# Designing a minibinder for a bacterial diamine N-acetyltransferase

The target is a bacterial diamine N-acetyltransferase, and the binder is a small helical protein of 69 residues. Nothing here has been tested at the bench: structures and effects on binding alike are a model's predictions.

Target sequence: MLEEVKNYKLKHKNLKLIPITTKNYWEIGWLELKKEQEEFVGDNFKSMAYAYATVMEGKYAKAFGIYDGDESIGFLLIGHNSYSFEGCPKTLMHSYDLWRIMIDKDYQNIGYGKDAVKLAIDYILTFPDGEEDIITTSYVEGNECAKHIYESFGFKPNGDNYEDEITLVLKVK

Starting binder: SELLAGEAIHEIAKANGVSGPLQRRFLRHLAQEGVDLFEPFSRVKDRVAELAYDVFEPEQARALEEGMR

The predicted pose of the binder on its target:
């Protein structure tokens, strides 16, 4: 189980996750996607605000800058049991969620995305907010790059799609 | 109301054609040097202008300094 995750070697060996603090808030907040990938207006700032609101409700959310040495190249946000409304699919109620992962437009298509997913999985497998059996994520239909990366780690669709978003599950136990 | 340093620096860098990576290197350098990027820009702008010379070529640092007036 998790053979593809365990066997994957980072392309960028110095890549690391650094939690968001006041020291890197602005640096990470101003990271950009290509226009066709994202709406304008610092989307990472919105994700950090959402993470704050989640934590204030007593729930788990953790936001990171992704760094290659001293270079900030991306952002990721991890949740746990993020969807707890009535009628929510049970998979989303008992999972760690890769809520958001982005690589800055100037660093795309050179292997950082796959490395970042590996780091996120490794972090989740420390079970920072308790043990769970699955990791979830999603990608927008047509995004073949994201689809390929997630599938390469063993993520599989579970049928819980929302509009053009495809939900994927990785069993970790 | 007054822009925070983290906001103002982004706008000034953008106006002067500073690349994303270089702007972020500057923001990181400022934080490492103890500049509080959550302060109103007016309170830190002289220190920010001084530190620009650590990161940018002199001509570009001078242009950024002028943009901070």
């Amino acid at each position: 189980m998790l053979e593809e995750v365990k066997n994957y070697k980072l392309k960028h060996k110095n890549l690391k996750l650094i939690p968001i603090t006041t020291k890197n808030y602005w640096e990470i907040g101003w990271l950009e996607l290509k226009k066709e990938q994202e709406e304008f207006v610092g989307d990472n700032f919105k994700s950090m605000a959402y993470a704050y609101a989640t934590v204030m409700e007593g729930k788990y959310a953790k936001a990171f800058g992704i760094y290659d040495g001293d270079e900030s190249i991306g952002f990721l946000l991890i949740g746990h049991n993020s969807y707890s409304f009535e009628g929510c699919p049970k998979t989303l109620m008992h999972s760690y969620d890769l809520w958001r992962i982005m690589i800055d437009k100037d660093y795309q298509n050179i292997g950082y995305g796959k490395d970042a997913v590996k780091l996120a999985i490794d972090y989740i497998l420390t079970f920072p907010d308790g043990e769970e059996d699955i990791i979830t994520t999603s990608y927008v239909e047509g995004n073949e790059c994201a689809k390929h990366i997630y599938e390469s780690f063993g993520f599989k669709p579970n049928g819980d799609n929302y509009e053009d978003e495809i939900t994927l599950v990785l069993k970790v136990k | 109301s007054e822009l925070l340093a983290g906001e103002a620096i982004h706008e000034i860098a953008k106006a002067n054609g500073v690349s994303g990576p270089l702007q972020r290197r500057f923001l990181r350098h400022l934080a490492q040097e103890g500049v509080d990027l959550f302060e109103p820009f007016s309170r830190v702008k002289d220190r920010v202008a001084e530190l620009a010379y650590d990161v940018f070529e002199p001509e570009q640092a001078r242009a950024l300094e002028e943009g901070m007036r």

The target's site combines the aromatic rings of helical W26 and W30 with the acidic side chains of E27, E32, D70, E71 and D104. K23, S72 and Y107 also line it.

In the starting design, the binder's first helix and the loop carrying L37 and F38 meet the tryptophans, while arginines on its second helix face the acids. Each variant is compared with the baseline, the best design up to that point. Edited residues always belong to the binder.

## H10->I, P21->Y, R24->Q and R28->N

This variant gives a large predicted loss and cannot be placed reliably on the target. In the baseline, binder R24 forms a salt bridge with target D104, and R28 forms one with E27. Glutamine and asparagine can hydrogen-bond but are shorter and uncharged, a plausible drawback here. The other edits disturb contacts with target W30 and Y107, so blame cannot be assigned.

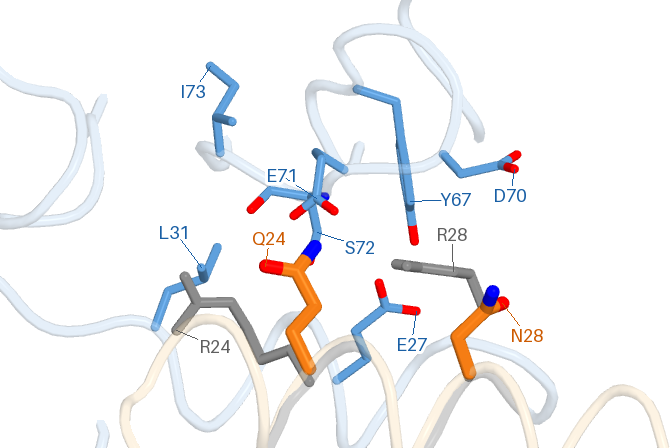
R24->Q and R28->N laid onto the baseline pose near target E27, D70 and S72, with old side chains gray, new ones orange and target residues blue. In every panel, a dashed line is a polar contact in that particular model; the text goes by what most predictions agree on, which may be fewer bonds.

## G6->L, H10->A, P21->G and L27->H

The result is a large predicted loss, with no dependable binding geometry. Binder H10 rests against target W30, and P21 against D106 and Y107. Alanine and glycine offer less surface, and glycine may also loosen the second helix. Histidine puts a polar ring where binder L27 meets target W26.

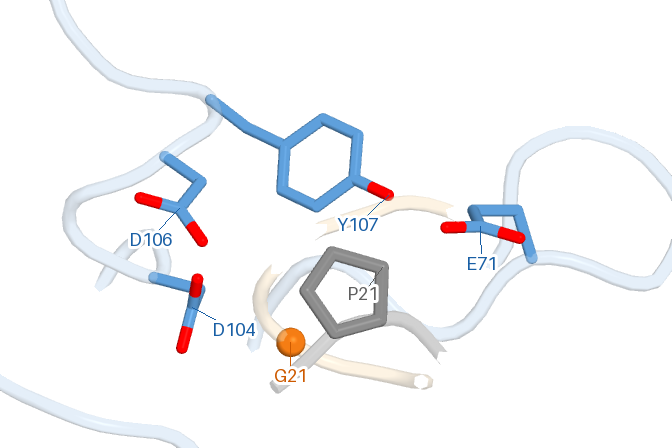
P21->G beside target D106 and Y107.

## H10->R, A13->L, L22->E and V55->F

These edits bring a predicted loss and an uncertain placement. Only binder H10 has a steady target contact in the baseline, with W30. The charge at 22 or the bulk at 55 could disturb the binder's own fold, but the contacts do not explain the result.

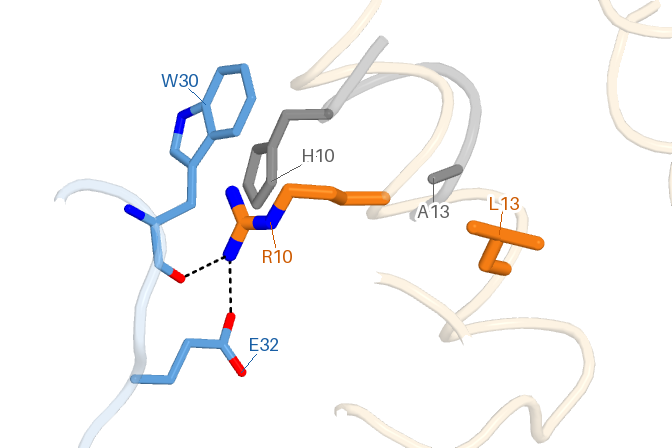
H10->R and A13->L near target W30 and E32.

## G6->V, H10->Y, L37->W and F38->Y

A large predicted loss follows, and the complex is poorly defined. All these edits enlarge residues facing the target's tryptophans. Valine adds a branched side chain where the backbone of binder G6 hydrogen-bonds to target W30, and tyrosine adds a hydroxyl where F38 meets T22, Y25 and W26. Crowding is one possible cause.

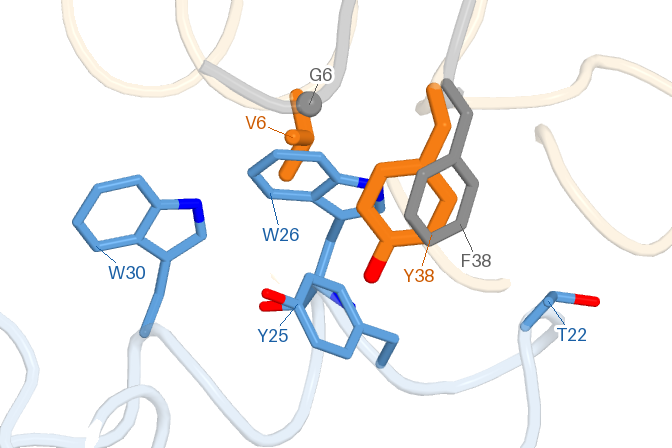
F38->Y and G6->V laid onto the baseline pose, with target T22, Y25, W26 and W30.

## G6->A, P21->E, R28->V and F38->L

The variant shows a large predicted loss and finds no convincing fit. Valine cannot reproduce binder R28's salt bridge to target E27, while glutamate at 21 brings negative charge toward target D106. Both may be costly on an acidic surface, obscuring any effect of the added methyl at 6 or the lost ring at 38.

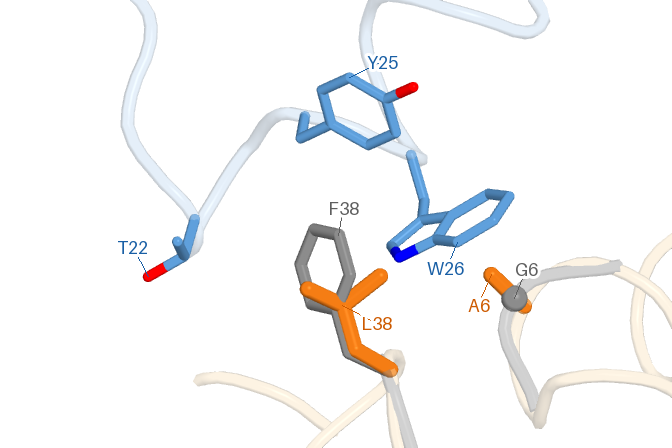
F38->L and G6->A laid onto the baseline pose, with target T22, Y25 and W26.

## G6->A, H10->R, L27->A and A31->S

This combination gives a large predicted gain and becomes the baseline. Binder R10 keeps histidine's contact with target W30, hydrogen-bonds to that residue's backbone and reaches E32 with a salt bridge. A long, positive side chain suits a ring with an acid beside it.

Binder A6 now touches target W26 in place of glycine's hydrogen bond to W30. A27 meets W30 where leucine met W26, and S31 settles against K23, which alanine only grazed. Binder Q23 and R24 also gain contact with W30, while L4 and E7 leave W26 and F38 leaves T22.

The small residue at 27 may let the second helix close around W30, although no edit is isolated. G6->A and H10->R have each appeared in losing variants, so their context matters.

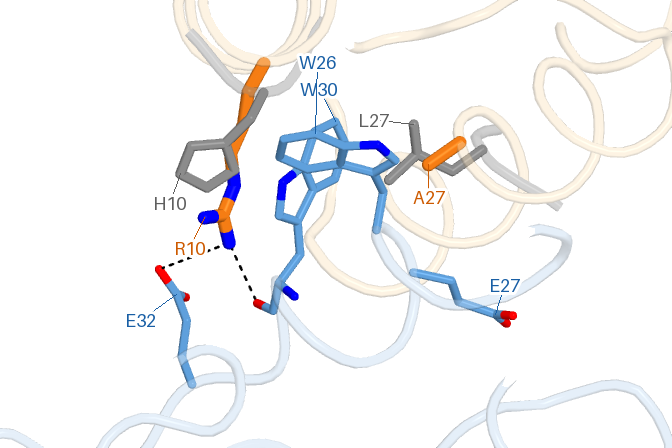
H10->R and L27->A with target W26, E27, W30 and E32.

## A6->F, P21->L, Q23->D and R28->I

Against the new baseline, this is a large predicted loss with no trustworthy placement. Binder R28 pairs with target E27 and D70, which isoleucine cannot do. Aspartate shortens the side chain touching W30 and adds negative charge near the acidic patch. Phenylalanine at 6 may also crowd target W26.

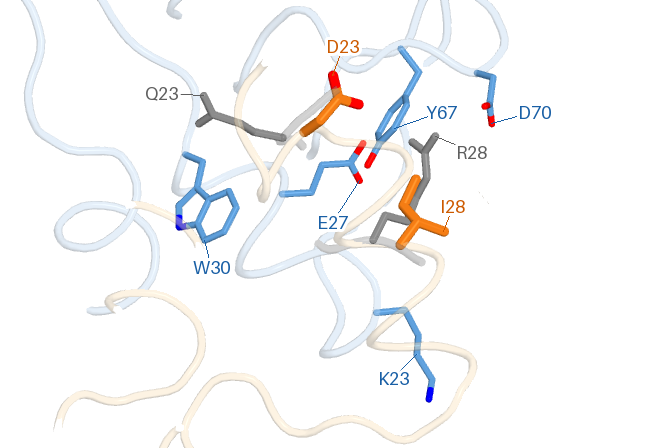
R28->I and Q23->D laid onto the baseline pose, with target E27, W30 and D70.

## R10->I, Q23->M, R24->F and R25->F

The outcome is a large predicted loss, leaving the binder's position unresolved. The replaced arginines form salt bridges with target E32, D104 and E71, respectively. Hydrophobic residues might cover nearby surface, but they cannot supply that charge or R24's hydrogen bonds to target S72.

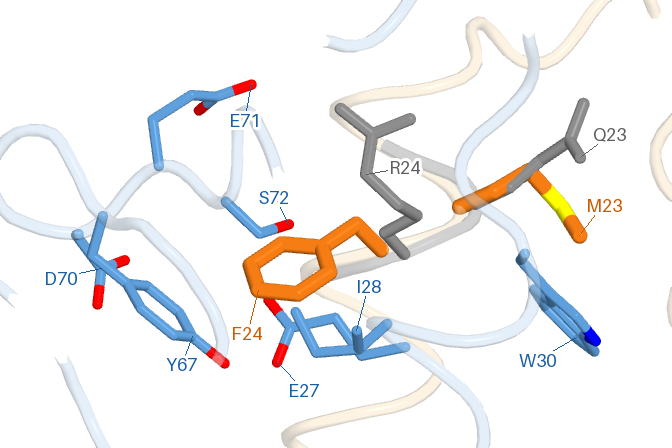
R24->F and Q23->M laid onto the baseline pose, with target E27, W30 and S72.

## Q23->L, F38->L, E39->D and A52->F

Here there is a predicted loss, though the interface remains defined. Binder L23 touches target W30 as glutamine did. L38 keeps W26 but loses Y25, and R10 no longer hydrogen-bonds to the backbone of W30. Positions 39 and 52 stay clear of the target. A slightly poorer fit around the tryptophans may account for the result.

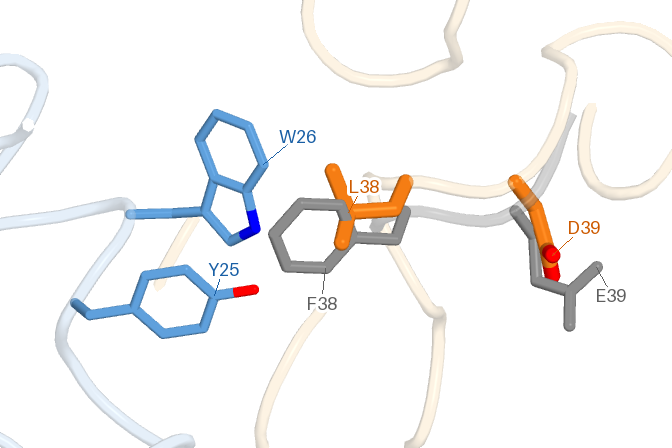
F38->L and E39->D, with target Y25 and W26.

## S31->A, F38->L, D46->K and E50->A

The model returns a predicted loss. Binder A31 keeps the contact with target K23 and adds a backbone hydrogen bond to it, while L38 again holds W26 without Y25. Leucine may cover W26 less well than a flat ring does. The edits at 46 and 50, on the third helix, make no lasting target contact but could act indirectly.

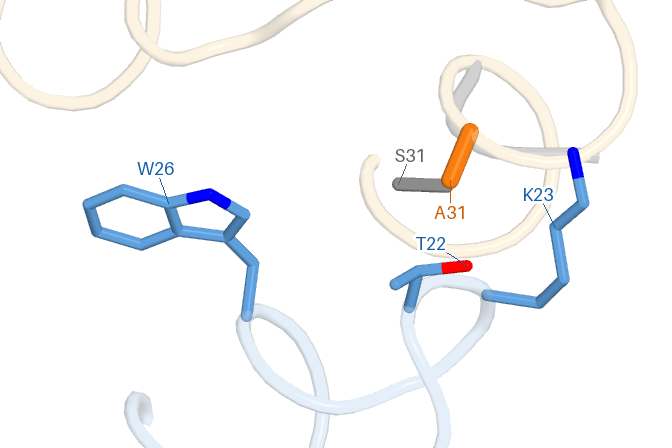
S31->A beside target T22, K23 and W26.

## L3->R, P21->Q, F38->L and P40->R

This set produces a large predicted loss and an ambiguous binding mode. Binder P21 lies against target Y107, and glutamine exchanges its compact ring for a flexible polar chain. F38->L has already appeared with a defined interface, so the other edits probably contribute. Positions 3 and 40 lack steady target contacts, but losing P40 could loosen its loop.

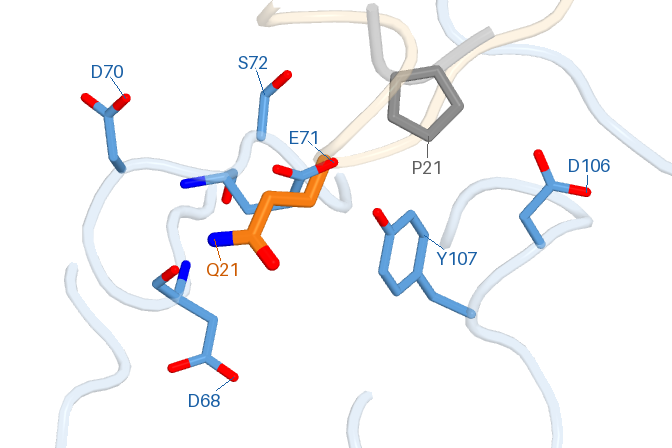
P21->Q laid onto the baseline pose, near target E71, D106 and Y107.

## A6->S, A27->W, L37->Q and F38->Y

These changes amount to a large predicted loss, without a reliable docked structure. Tryptophan is far bulkier than binder A27, which sits against target W30. The other edits add polar groups to residues touching W26. Both crowding and weaker hydrophobic contact are plausible.

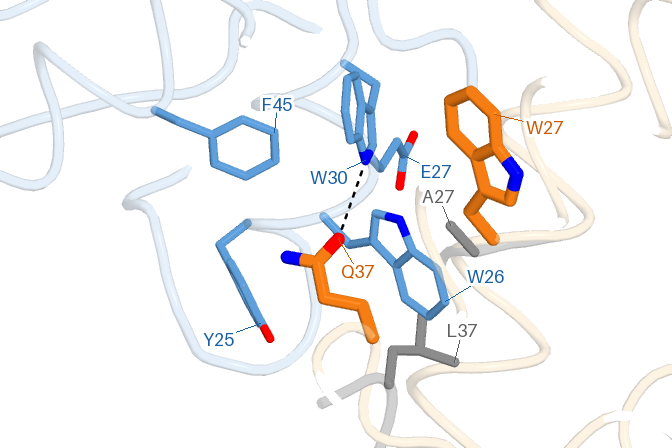
L37->Q and A27->W around target W26 and W30.

## A6->V, R25->G, L37->A and F38->R

The variant suffers a large predicted loss and has no settled orientation. Shrinking binder L37 and putting a charge at 38 probably strips much of the hydrophobic cover from target W26. Glycine at 25 removes a salt bridge to target E71 and may weaken the helix.

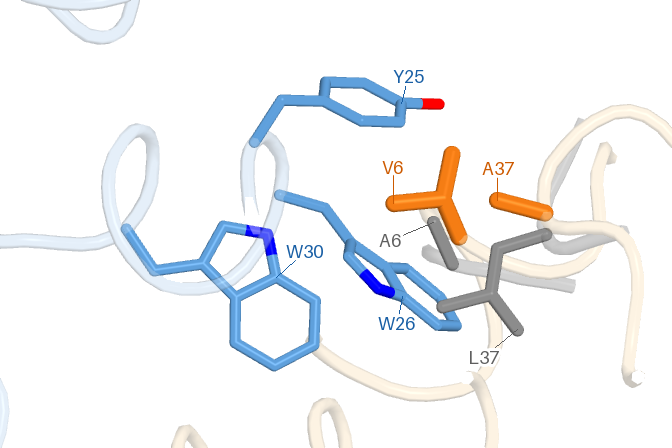
A6->V and L37->A near target Y25, W26 and W30.

## P21->E, A27->L, S31->H and F38->Y

A large predicted loss results, and the placement is doubtful. Binder E21 would introduce an acid beside target Y107, near D106. Leucine at 27 and histidine at 31 need more room against W30 and K23. The starting design accommodates L27, so that reversal alone is an unlikely explanation for the undefined interface.

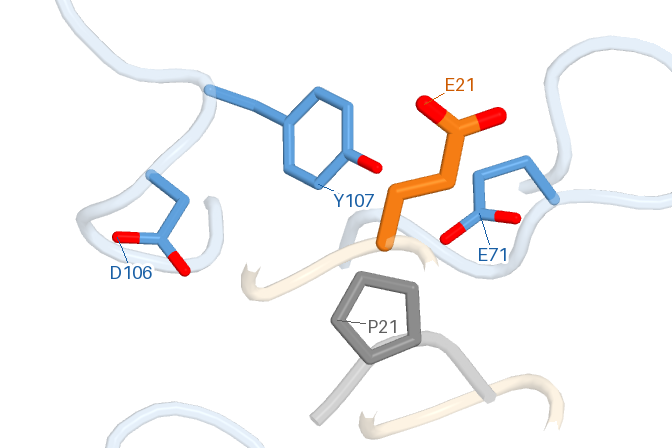
P21->E beside target E71, D106 and Y107.

## A6->Y, I9->V, R24->K and F38->I

This variant registers a large predicted loss, with no clear arrangement on the target. Lysine keeps binder R24's charge but lacks its branched guanidinium group, which can engage target S72 and D104 together. That may matter, but so may the added bulk at 6 and the lost ring at 38, both facing W26. Binder I9 only brushes W30.

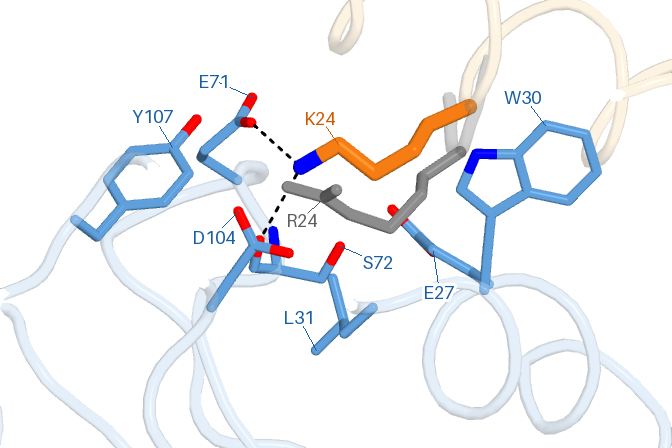
R24->K among target E27, W30, S72 and D104.

## R10->S, R28->L, L37->D and F38->A

The edits lead to a large predicted loss, and the model cannot place the binder with confidence. Serine and leucine give up salt bridges to target E32, E27 and D70. Aspartate and alanine replace the large hydrophobic side chains against W26. Both the charged and the aromatic parts of the site probably lose their partners.

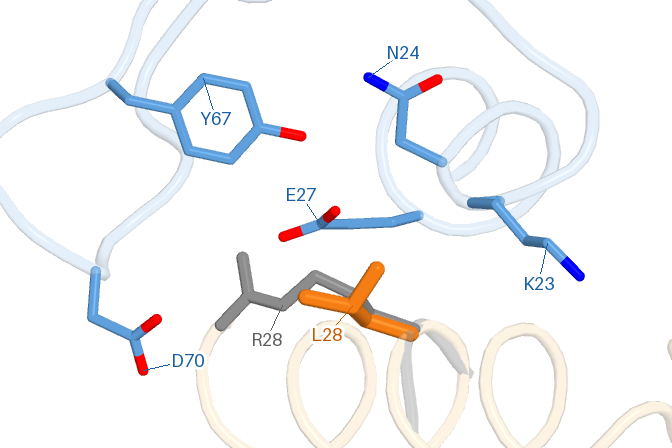
R28->L laid onto the baseline pose, near target K23, E27 and D70.

## S1->R, E2->D, A13->L and L37->F

The result is a predicted gain, and these edits are carried forward. Binder L13 reaches target W30, which alanine did not steadily touch. F37 spans W26 and W30, where leucine met only W26. A27 also gains W26, while F38 loses Y25, suggesting that the Y25 contact is dispensable.

Binder R1 and D2 form no steady target contacts. Fuller enclosure of the tryptophans is therefore the likeliest explanation, though the contributions of L13 and F37 cannot be separated. A13->L also appeared earlier in a losing variant, with different companions.

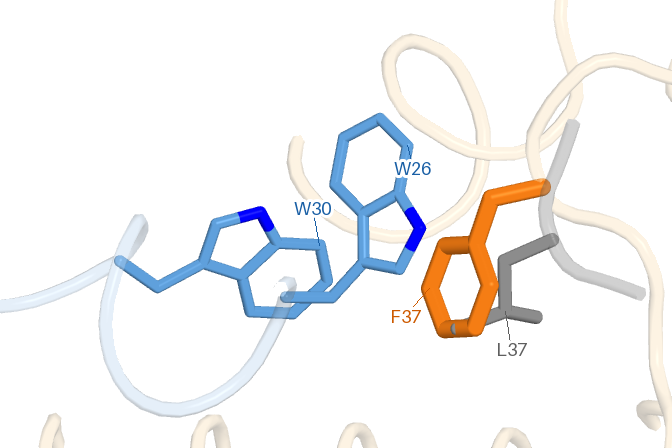
L37->F against target W26 and W30.

## What this target wants from a binder

The last variant is the best overall, with a confidently modelled interface and a large predicted gain over the start. It carries S1->R, E2->D, G6->A, H10->R, A13->L, L27->A, A31->S and L37->F.

Final binder: RDLLAAEAIREILKANGVSGPLQRRFARHLSQEGVDFFEPFSRVKDRVAELAYDVFEPEQARALEEGMR

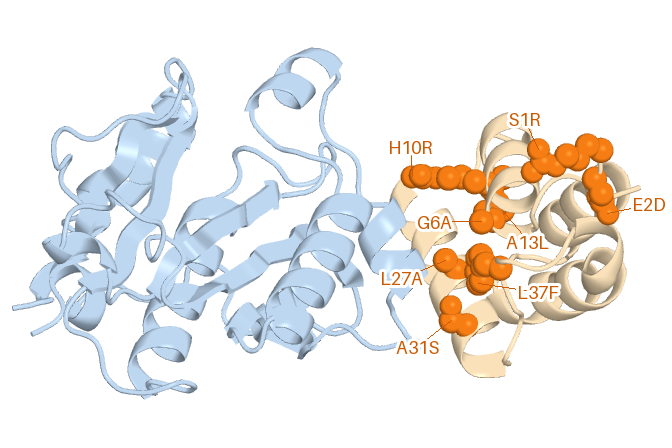
The final complex, with the target pale blue, the binder pale orange and side chains that differ from the start as orange spheres.

The predictions favor close enclosure of target W26 and W30. Binder F37 and A27 touch both rings, A6 and F38 meet W26, and I9, R10, L13, Q23 and R24 surround W30. The favored pattern is alanine at 6 and 27, leucine at 13, and phenylalanine at 37 and 38.

Around this core, the predictions favor positive side chains facing the target's acids. Binder R10 and K14 pair with target E32, R24 engages D104 and S72, and R28 pairs with E27 and D70. At the edges, compact P21 meets target Y107 and small S31 meets K23.

The predictions disfavor removing the arginines at 10, 24 and 28, replacing P21 or F38, adding acids near the acidic patch, enlarging the alanines at 6 and 27, and putting polar residues at 37. Because every variant combines several edits, these preferences are inferred from patterns across designs, and none is established for a single substitution.